# Antibody Mutations Against a KTSC Domain-Containing Protein

Target, a KTSC domain-containing protein from Bacteroidota: MPSTVIAHIDYSPADHTLTIRFVSGMVYQYLDVPEPVYQAFLQFREKGVYLNKFIKGKYRFKKL

Starting antibody Fv, numbered sequentially along each chain: VH: QVQLVQSGAEVKKPGASVKVSCKASGYTVYRYYSHWVRQAPGQGLEWMGYIDFDDGDTKYHQNFKDRVTMTRDTSISTAYMELSRLRSDDTAVYYCARGFSSFTPSDPLAYWGQGTTVTVSS VL: DIVMSQSPSSLSASVGDRVTITCKSSQSLLHRIFKASYLAWYQQKPGKSPKLLIYWGSYLYSGVPDRFSGSGSGTDFTLTISSLQPEDFATYYCQQFKDGFTFGQGTKLEIK

All structures and binding effects described here are computed, and none has been measured.

## Step 1

Q: VH Ser101, in CDR-H3, rests against target Pro34 and Tyr59. What comes of mutating serine 101 to glutamate?

A: The mutation is predicted to be severely damaging, and the variant has no reliable placement on the target. A long, charged side chain probably fits poorly beside these two rings. The starting design remains the current lead.

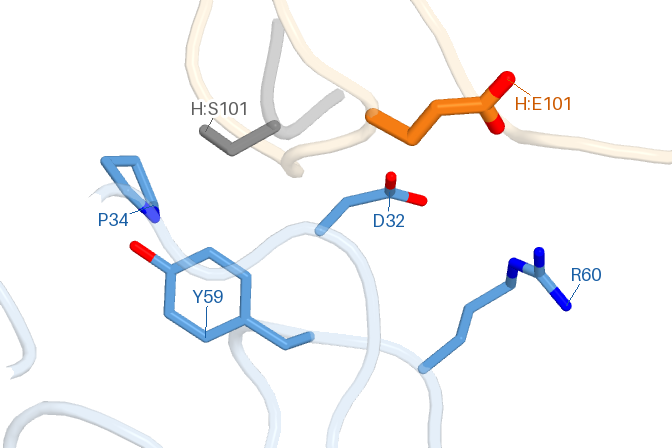
VH serine 101 to glutamate, with the old side chain in gray, the new one in orange, and target Asp32, Pro34, Tyr59 and Arg60 in blue. The close-ups each come from a single predicted structure, whose polar contacts are dashed; the text follows the consensus of the predictions, so the two can differ.

## Step 2

Q: VL Tyr59, in CDR-L2, lies against Glu35 and Pro36 in a target helix. How does tyrosine 59 to methionine fare?

A: It underperforms badly in silico and is dropped. The binding geometry becomes uncertain, but a flexible chain may be a poor substitute for a flat ring against proline.

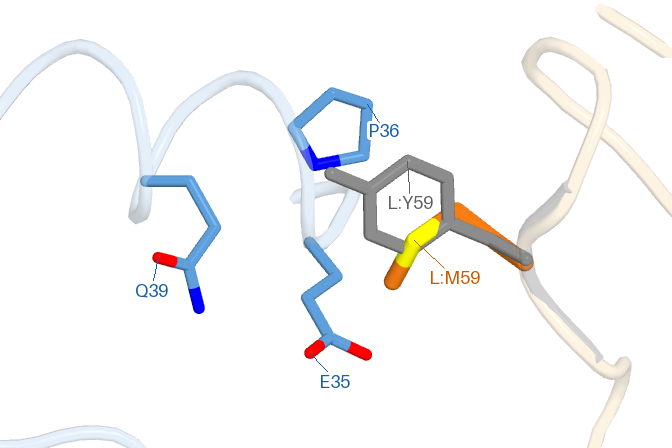
VL tyrosine 59 to methionine, overlaid on the earlier design's pose, with target Glu35, Pro36 and Gln39.

## Step 3

Q: VH Val29, in CDR-H1, has no consistent contact with the target. Does valine 29 to isoleucine matter?

A: It is predicted to be neutral, so valine stays. Isoleucine finds no lasting partner either, while VH Ser101 loses its contact with target Tyr59. Neither that loss nor the extra carbon appears to count for much.

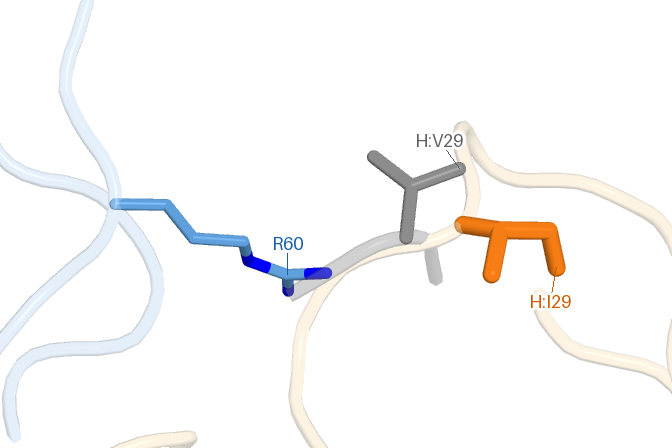
VH valine 29 to isoleucine, with target Arg60.

## Step 4

Q: VH Phe100, in CDR-H3, presses against target His16 and Pro34. What follows from phenylalanine 100 to arginine?

A: The modelled interaction gets much weaker, and the current lead stands. No dependable pose emerges. The likely cost is putting a charged group, which prefers water, where a nonpolar ring covers the target.

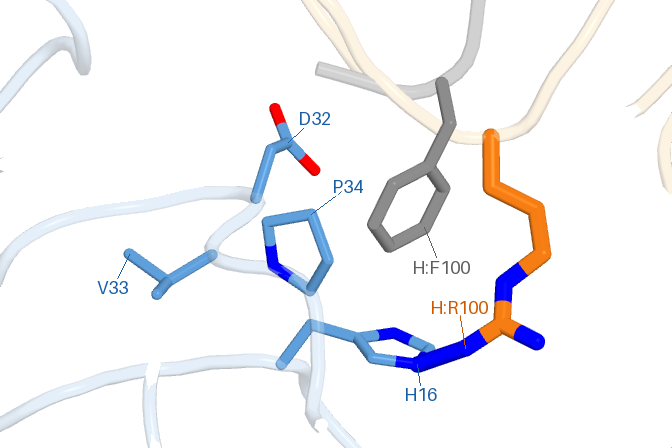
VH phenylalanine 100 to arginine, with target His16, Asp32, Val33 and Pro34.

## Step 5

Q: At the same VH position, facing target His16 and Pro34, what about phenylalanine 100 to methionine?

A: This mutation is predicted to be tolerated, roughly matching the current lead without replacing it. Methionine keeps both contacts, and VL Ala36 now meets target Pro36. The site seems to need nonpolar bulk more than an aromatic ring as such.

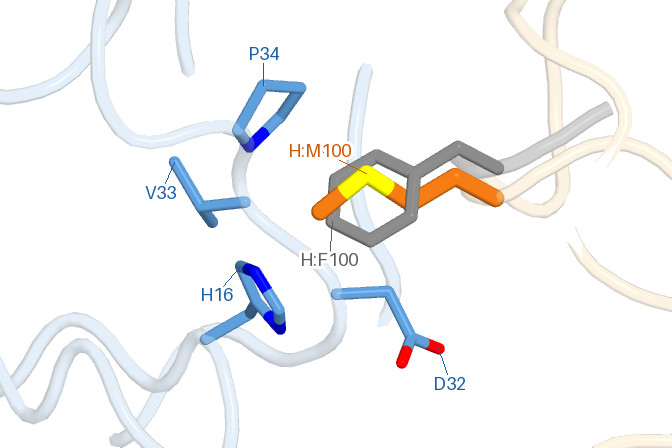
VH phenylalanine 100 to methionine, with target His16, Asp32, Val33 and Pro34.

## Step 6

Q: VL Phe34, in CDR-L1, sits against the hydrophobic target residues Val37 and Phe54. What does phenylalanine 34 to tryptophan do?

A: The variant is inferior by the score and is set aside. Its contacts cannot be assigned with confidence. Tryptophan is still aromatic, but its fused rings may be too large for the space beside these helical residues.

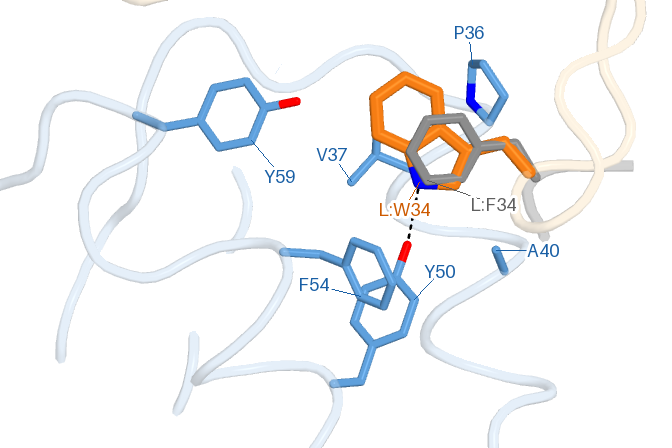
VL phenylalanine 34 to tryptophan, with target residues including Pro36, Val37, Ala40, Tyr50 and Phe54.

## Step 7

Q: VH Tyr30, in CDR-H1, leans on target Arg60. What happens when tyrosine 30 to phenylalanine removes its hydroxyl?

A: The modelled interaction stays about as strong, and the mutation is not kept. Phenylalanine makes no persistent contact with the target, which suggests that touching Arg60 from this position contributes little.

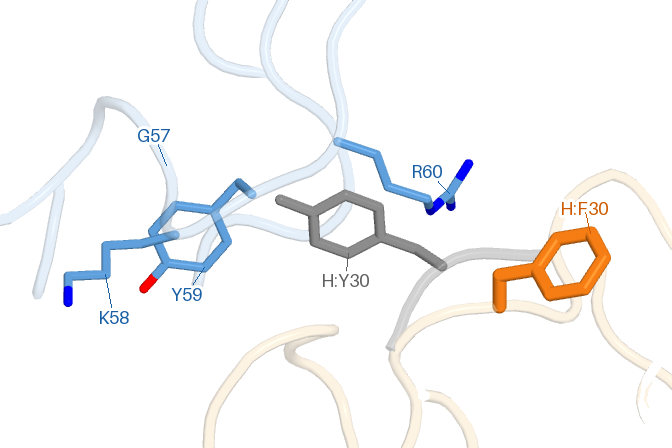
VH tyrosine 30 to phenylalanine, with target Gly57, Lys58, Tyr59 and Arg60.

## Step 8

Q: VH Phe100 covers target His16 and Pro34 in the current lead. How does phenylalanine 100 to lysine compare?

A: Lysine is predicted to be deleterious, so phenylalanine remains. The variant has no well-defined pose. Lysine and methionine are both long and flexible, so their different outcomes point to the charged tip as the likely problem.

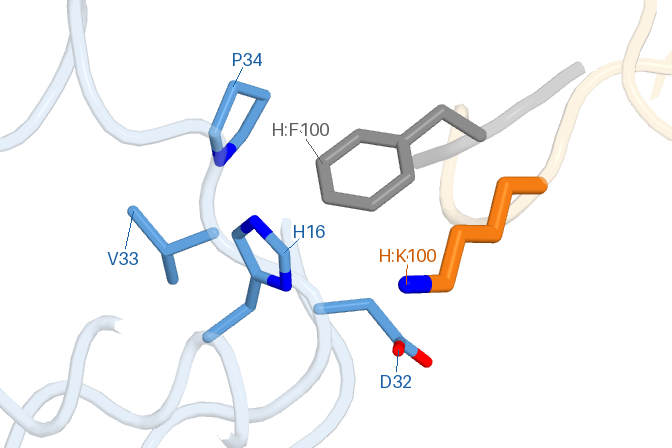
VH phenylalanine 100 to lysine, with target His16, Asp32, Val33 and Pro34.

## Step 9

Q: VH Ser101 touches target Pro34 and Tyr59. What is the effect of serine 101 to threonine?

A: The two designs are about level by the score, and serine is retained. Threonine touches the same two residues. There appears to be room for an added methyl group on a small, uncharged side chain, though glutamate is not accommodated.

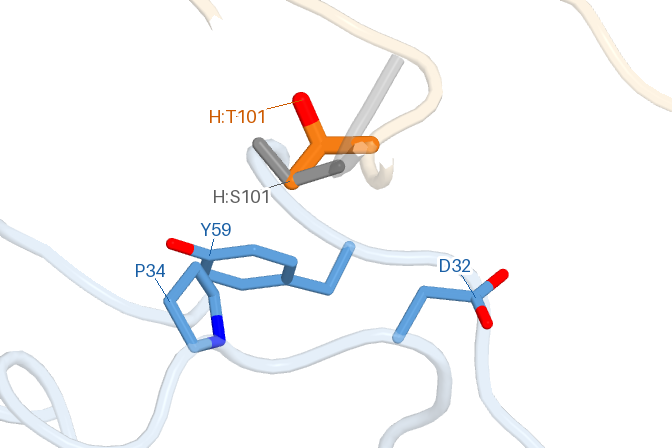
VH serine 101 to threonine, with target Asp32, Pro34 and Tyr59.

## Step 10

Q: VL Phe34 contacts target Val37 and Phe54. What results from phenylalanine 34 to tyrosine?

A: The variant outperforms in silico and becomes the current lead. Tyrosine keeps the contact with target Val37 but not Phe54, and the framework residue VL Tyr55 gains a hydrogen bond to the backbone of target Glu35. A single ring with a polar tip may let VL settle more favorably against the helix, without tryptophan's width.

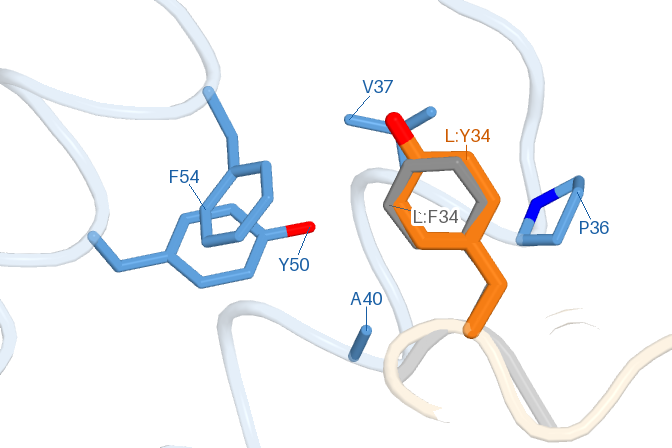
VL phenylalanine 34 to tyrosine, with target Pro36, Val37, Ala40, Tyr50 and Phe54.

## Step 11

Q: In the current lead, VL Tyr59 reaches target Gln39 as well as Glu35 and Pro36. How does tyrosine 59 to methionine behave in this setting?

A: It is again far inferior by the score and is discarded. No trustworthy pose results. The same outcome in two backgrounds supports the idea that tyrosine's broad ring, perhaps with its hydroxyl, suits this helix.

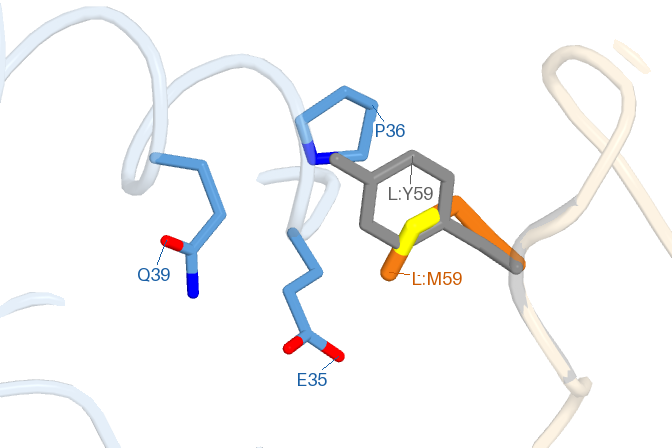
VL tyrosine 59 to methionine, superimposed on the earlier design's pose, with target Glu35, Pro36 and Gln39.

## Step 12

Q: VH Phe103, in CDR-H3, now lies along Gly57 and Lys58 in a target loop. What does phenylalanine 103 to aspartate bring?

A: The modelled interaction gets far weaker, and phenylalanine stays. The variant cannot be placed reliably. Although a nearby lysine might seem to invite an acid, the ring probably covers backbone and the lysine's hydrocarbon stem, which a short, charged aspartate would do poorly.

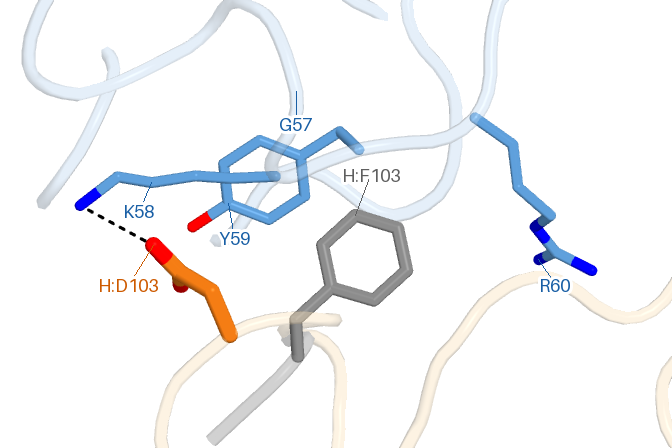
VH phenylalanine 103 to aspartate, with target Gly57, Lys58, Tyr59 and Arg60.

## Step 13

Q: VL Tyr61, in CDR-L2, only grazes target His16. How does the design respond to tyrosine 61 to aspartate?

A: The mutation is predicted to be strongly deleterious and is rejected. The pose becomes uncertain, and so light a contact does not explain so large an effect. The ring may support neighboring binder residues, or a negative charge may be unwelcome here.

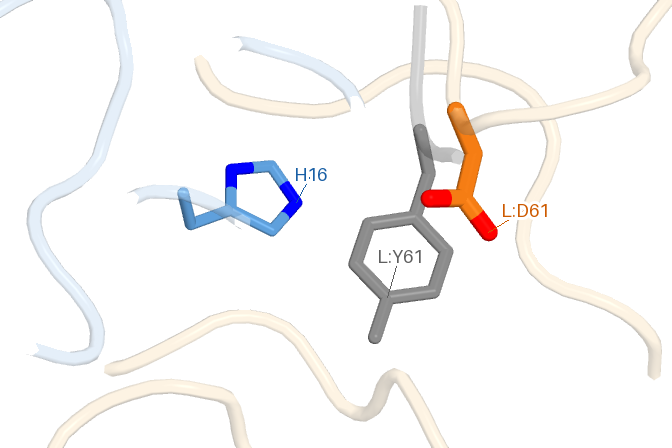
VL tyrosine 61 to aspartate, with target His16.

## Step 14

Q: VH Tyr30 still rests on target Arg60. What happens with tyrosine 30 to threonine?

A: This mutation is predicted to be advantageous and joins VL Tyr34 in the current lead. Threonine has no stable target contact, but VH Arg31 and Tyr32 now lie against target Arg60, and VH Tyr32 forms a hydrogen bond with target Asp32. Removing the ring, which phenylalanine retains, may give these neighbors room to approach.

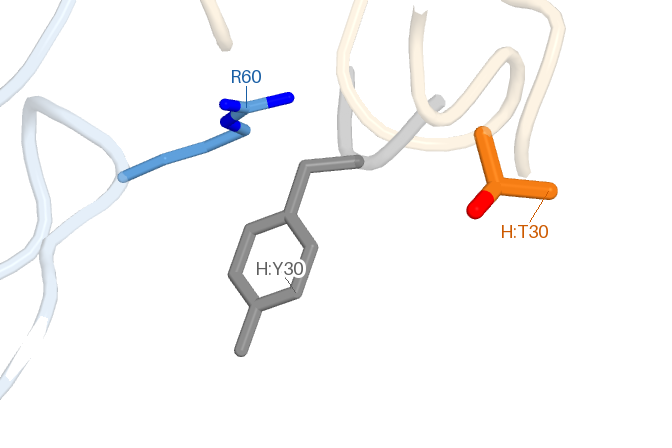
VH tyrosine 30 to threonine, with target Arg60.

## Step 15

Q: VH Leu109, in CDR-H3, makes no sustained contact with the target. What does leucine 109 to methionine change?

A: Performance in silico is about the same, and leucine is kept. Methionine does not engage the target either, and VH Phe100 loses a contact with target Val33. Exchanging similarly sized nonpolar residues here seems to disturb little.

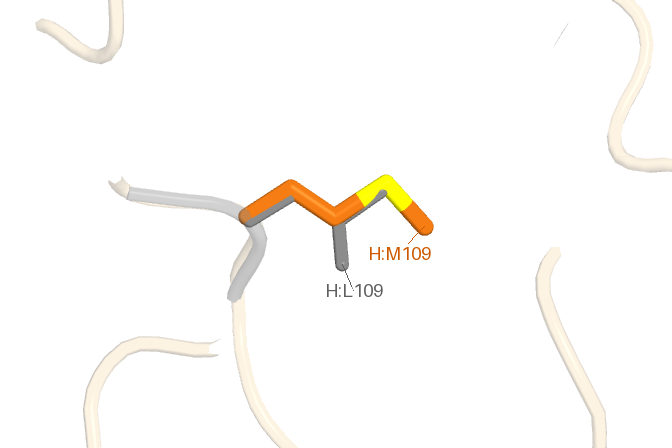
VH leucine 109 to methionine, with no target residue near enough to show.

## Step 16

Q: VH Phe100 now spans target His16, Asp32, Val33 and Pro34. Where does phenylalanine 100 to asparagine leave the design?

A: It underperforms the current lead by a wide margin in silico and is not adopted. No convincing pose is found. Asparagine is uncharged but short and polar, so charge alone is unlikely to explain this position. All four replacements are consistent with a need for a sizeable nonpolar side chain.

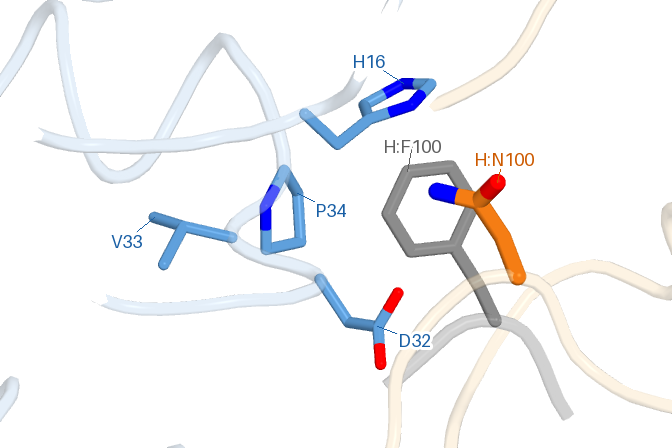
VH phenylalanine 100 to asparagine, with target His16, Asp32, Val33 and Pro34.

## Step 17

Q: VH Asp52, in CDR-H2, has no regular partner on the target. What comes of aspartate 52 to tyrosine?

A: The variant is superior by the score and becomes the current lead. The new tyrosine also lacks a lasting target contact, yet VL Tyr59 picks up target Gln39, a contact that varies between designs, and VL Ser62 meets target Ala14. The effect is presumably indirect, perhaps through loop shape or the loss of a negative charge, but the contacts leave the cause open.

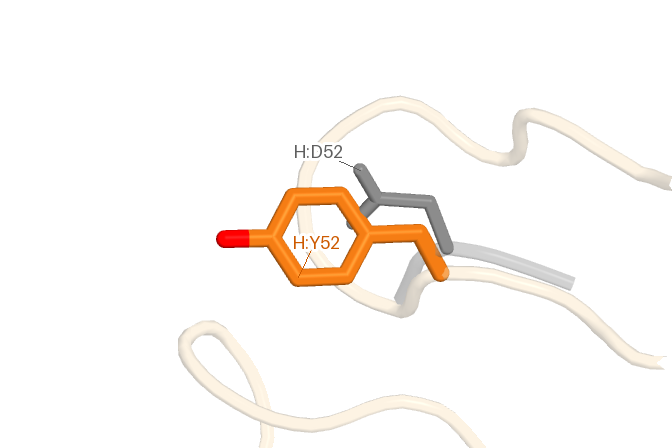
VH aspartate 52 to tyrosine, with no target residue near enough to show.

## The resulting design

The best design overall carries VL phenylalanine 34 to tyrosine, VH tyrosine 30 to threonine and VH aspartate 52 to tyrosine. It is far superior to the start by the score, and its interface is predicted with moderate confidence.

Final sequence: VH: QVQLVQSGAEVKKPGASVKVSCKASGYTVTRYYSHWVRQAPGQGLEWMGYIYFDDGDTKYHQNFKDRVTMTRDTSISTAYMELSRLRSDDTAVYYCARGFSSFTPSDPLAYWGQGTTVTVSS VL: DIVMSQSPSSLSASVGDRVTITCKSSQSLLHRIYKASYLAWYQQKPGKSPKLLIYWGSYLYSGVPDRFSGSGSGTDFTLTISSLQPEDFATYYCQQFKDGFTFGQGTKLEIK

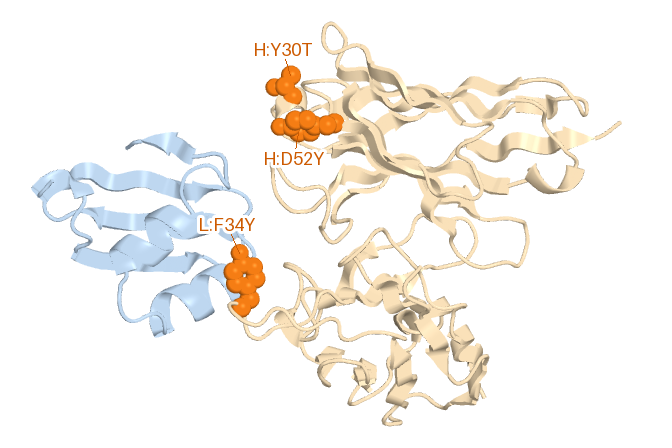
The whole final complex, with the target in pale blue, the binder in pale orange and the side chains that differ from the start as orange spheres.

## What this target wants from a binder

The predictions favor nonpolar and aromatic cover over the target stretch from Asp32 to Val37 and its surroundings. In CDR-H3, this means phenylalanine or methionine at VH 100, against target His16 and Pro34, and a small, uncharged serine or threonine at VH 101. Phenylalanine at VH 103 covers the target loop around Lys58.

Along the target helix, they favor tyrosine over methionine at VL 59, and tyrosine over phenylalanine or tryptophan at VL 34. VL Tyr61 is worth keeping despite its light contact with target His16. VL Ile33, Tyr55 and Trp56 also line the modelled interface, though no mutation tests them.

Polar contacts gather around target Asp32 and Arg60. In the final model, VH Arg98 forms a salt bridge with the aspartate, VH Tyr32 hydrogen bonds to both residues, and VH Ser101 and Ser102 bond to their respective backbones. Threonine at VH 30 and tyrosine at VH 52 are favored too, apparently for indirect reasons.

The predictions argue against charged or short polar residues at VH 100, extra bulk from tryptophan at VL 34, and acidic side chains at VH 101, VH 103 and VL 61.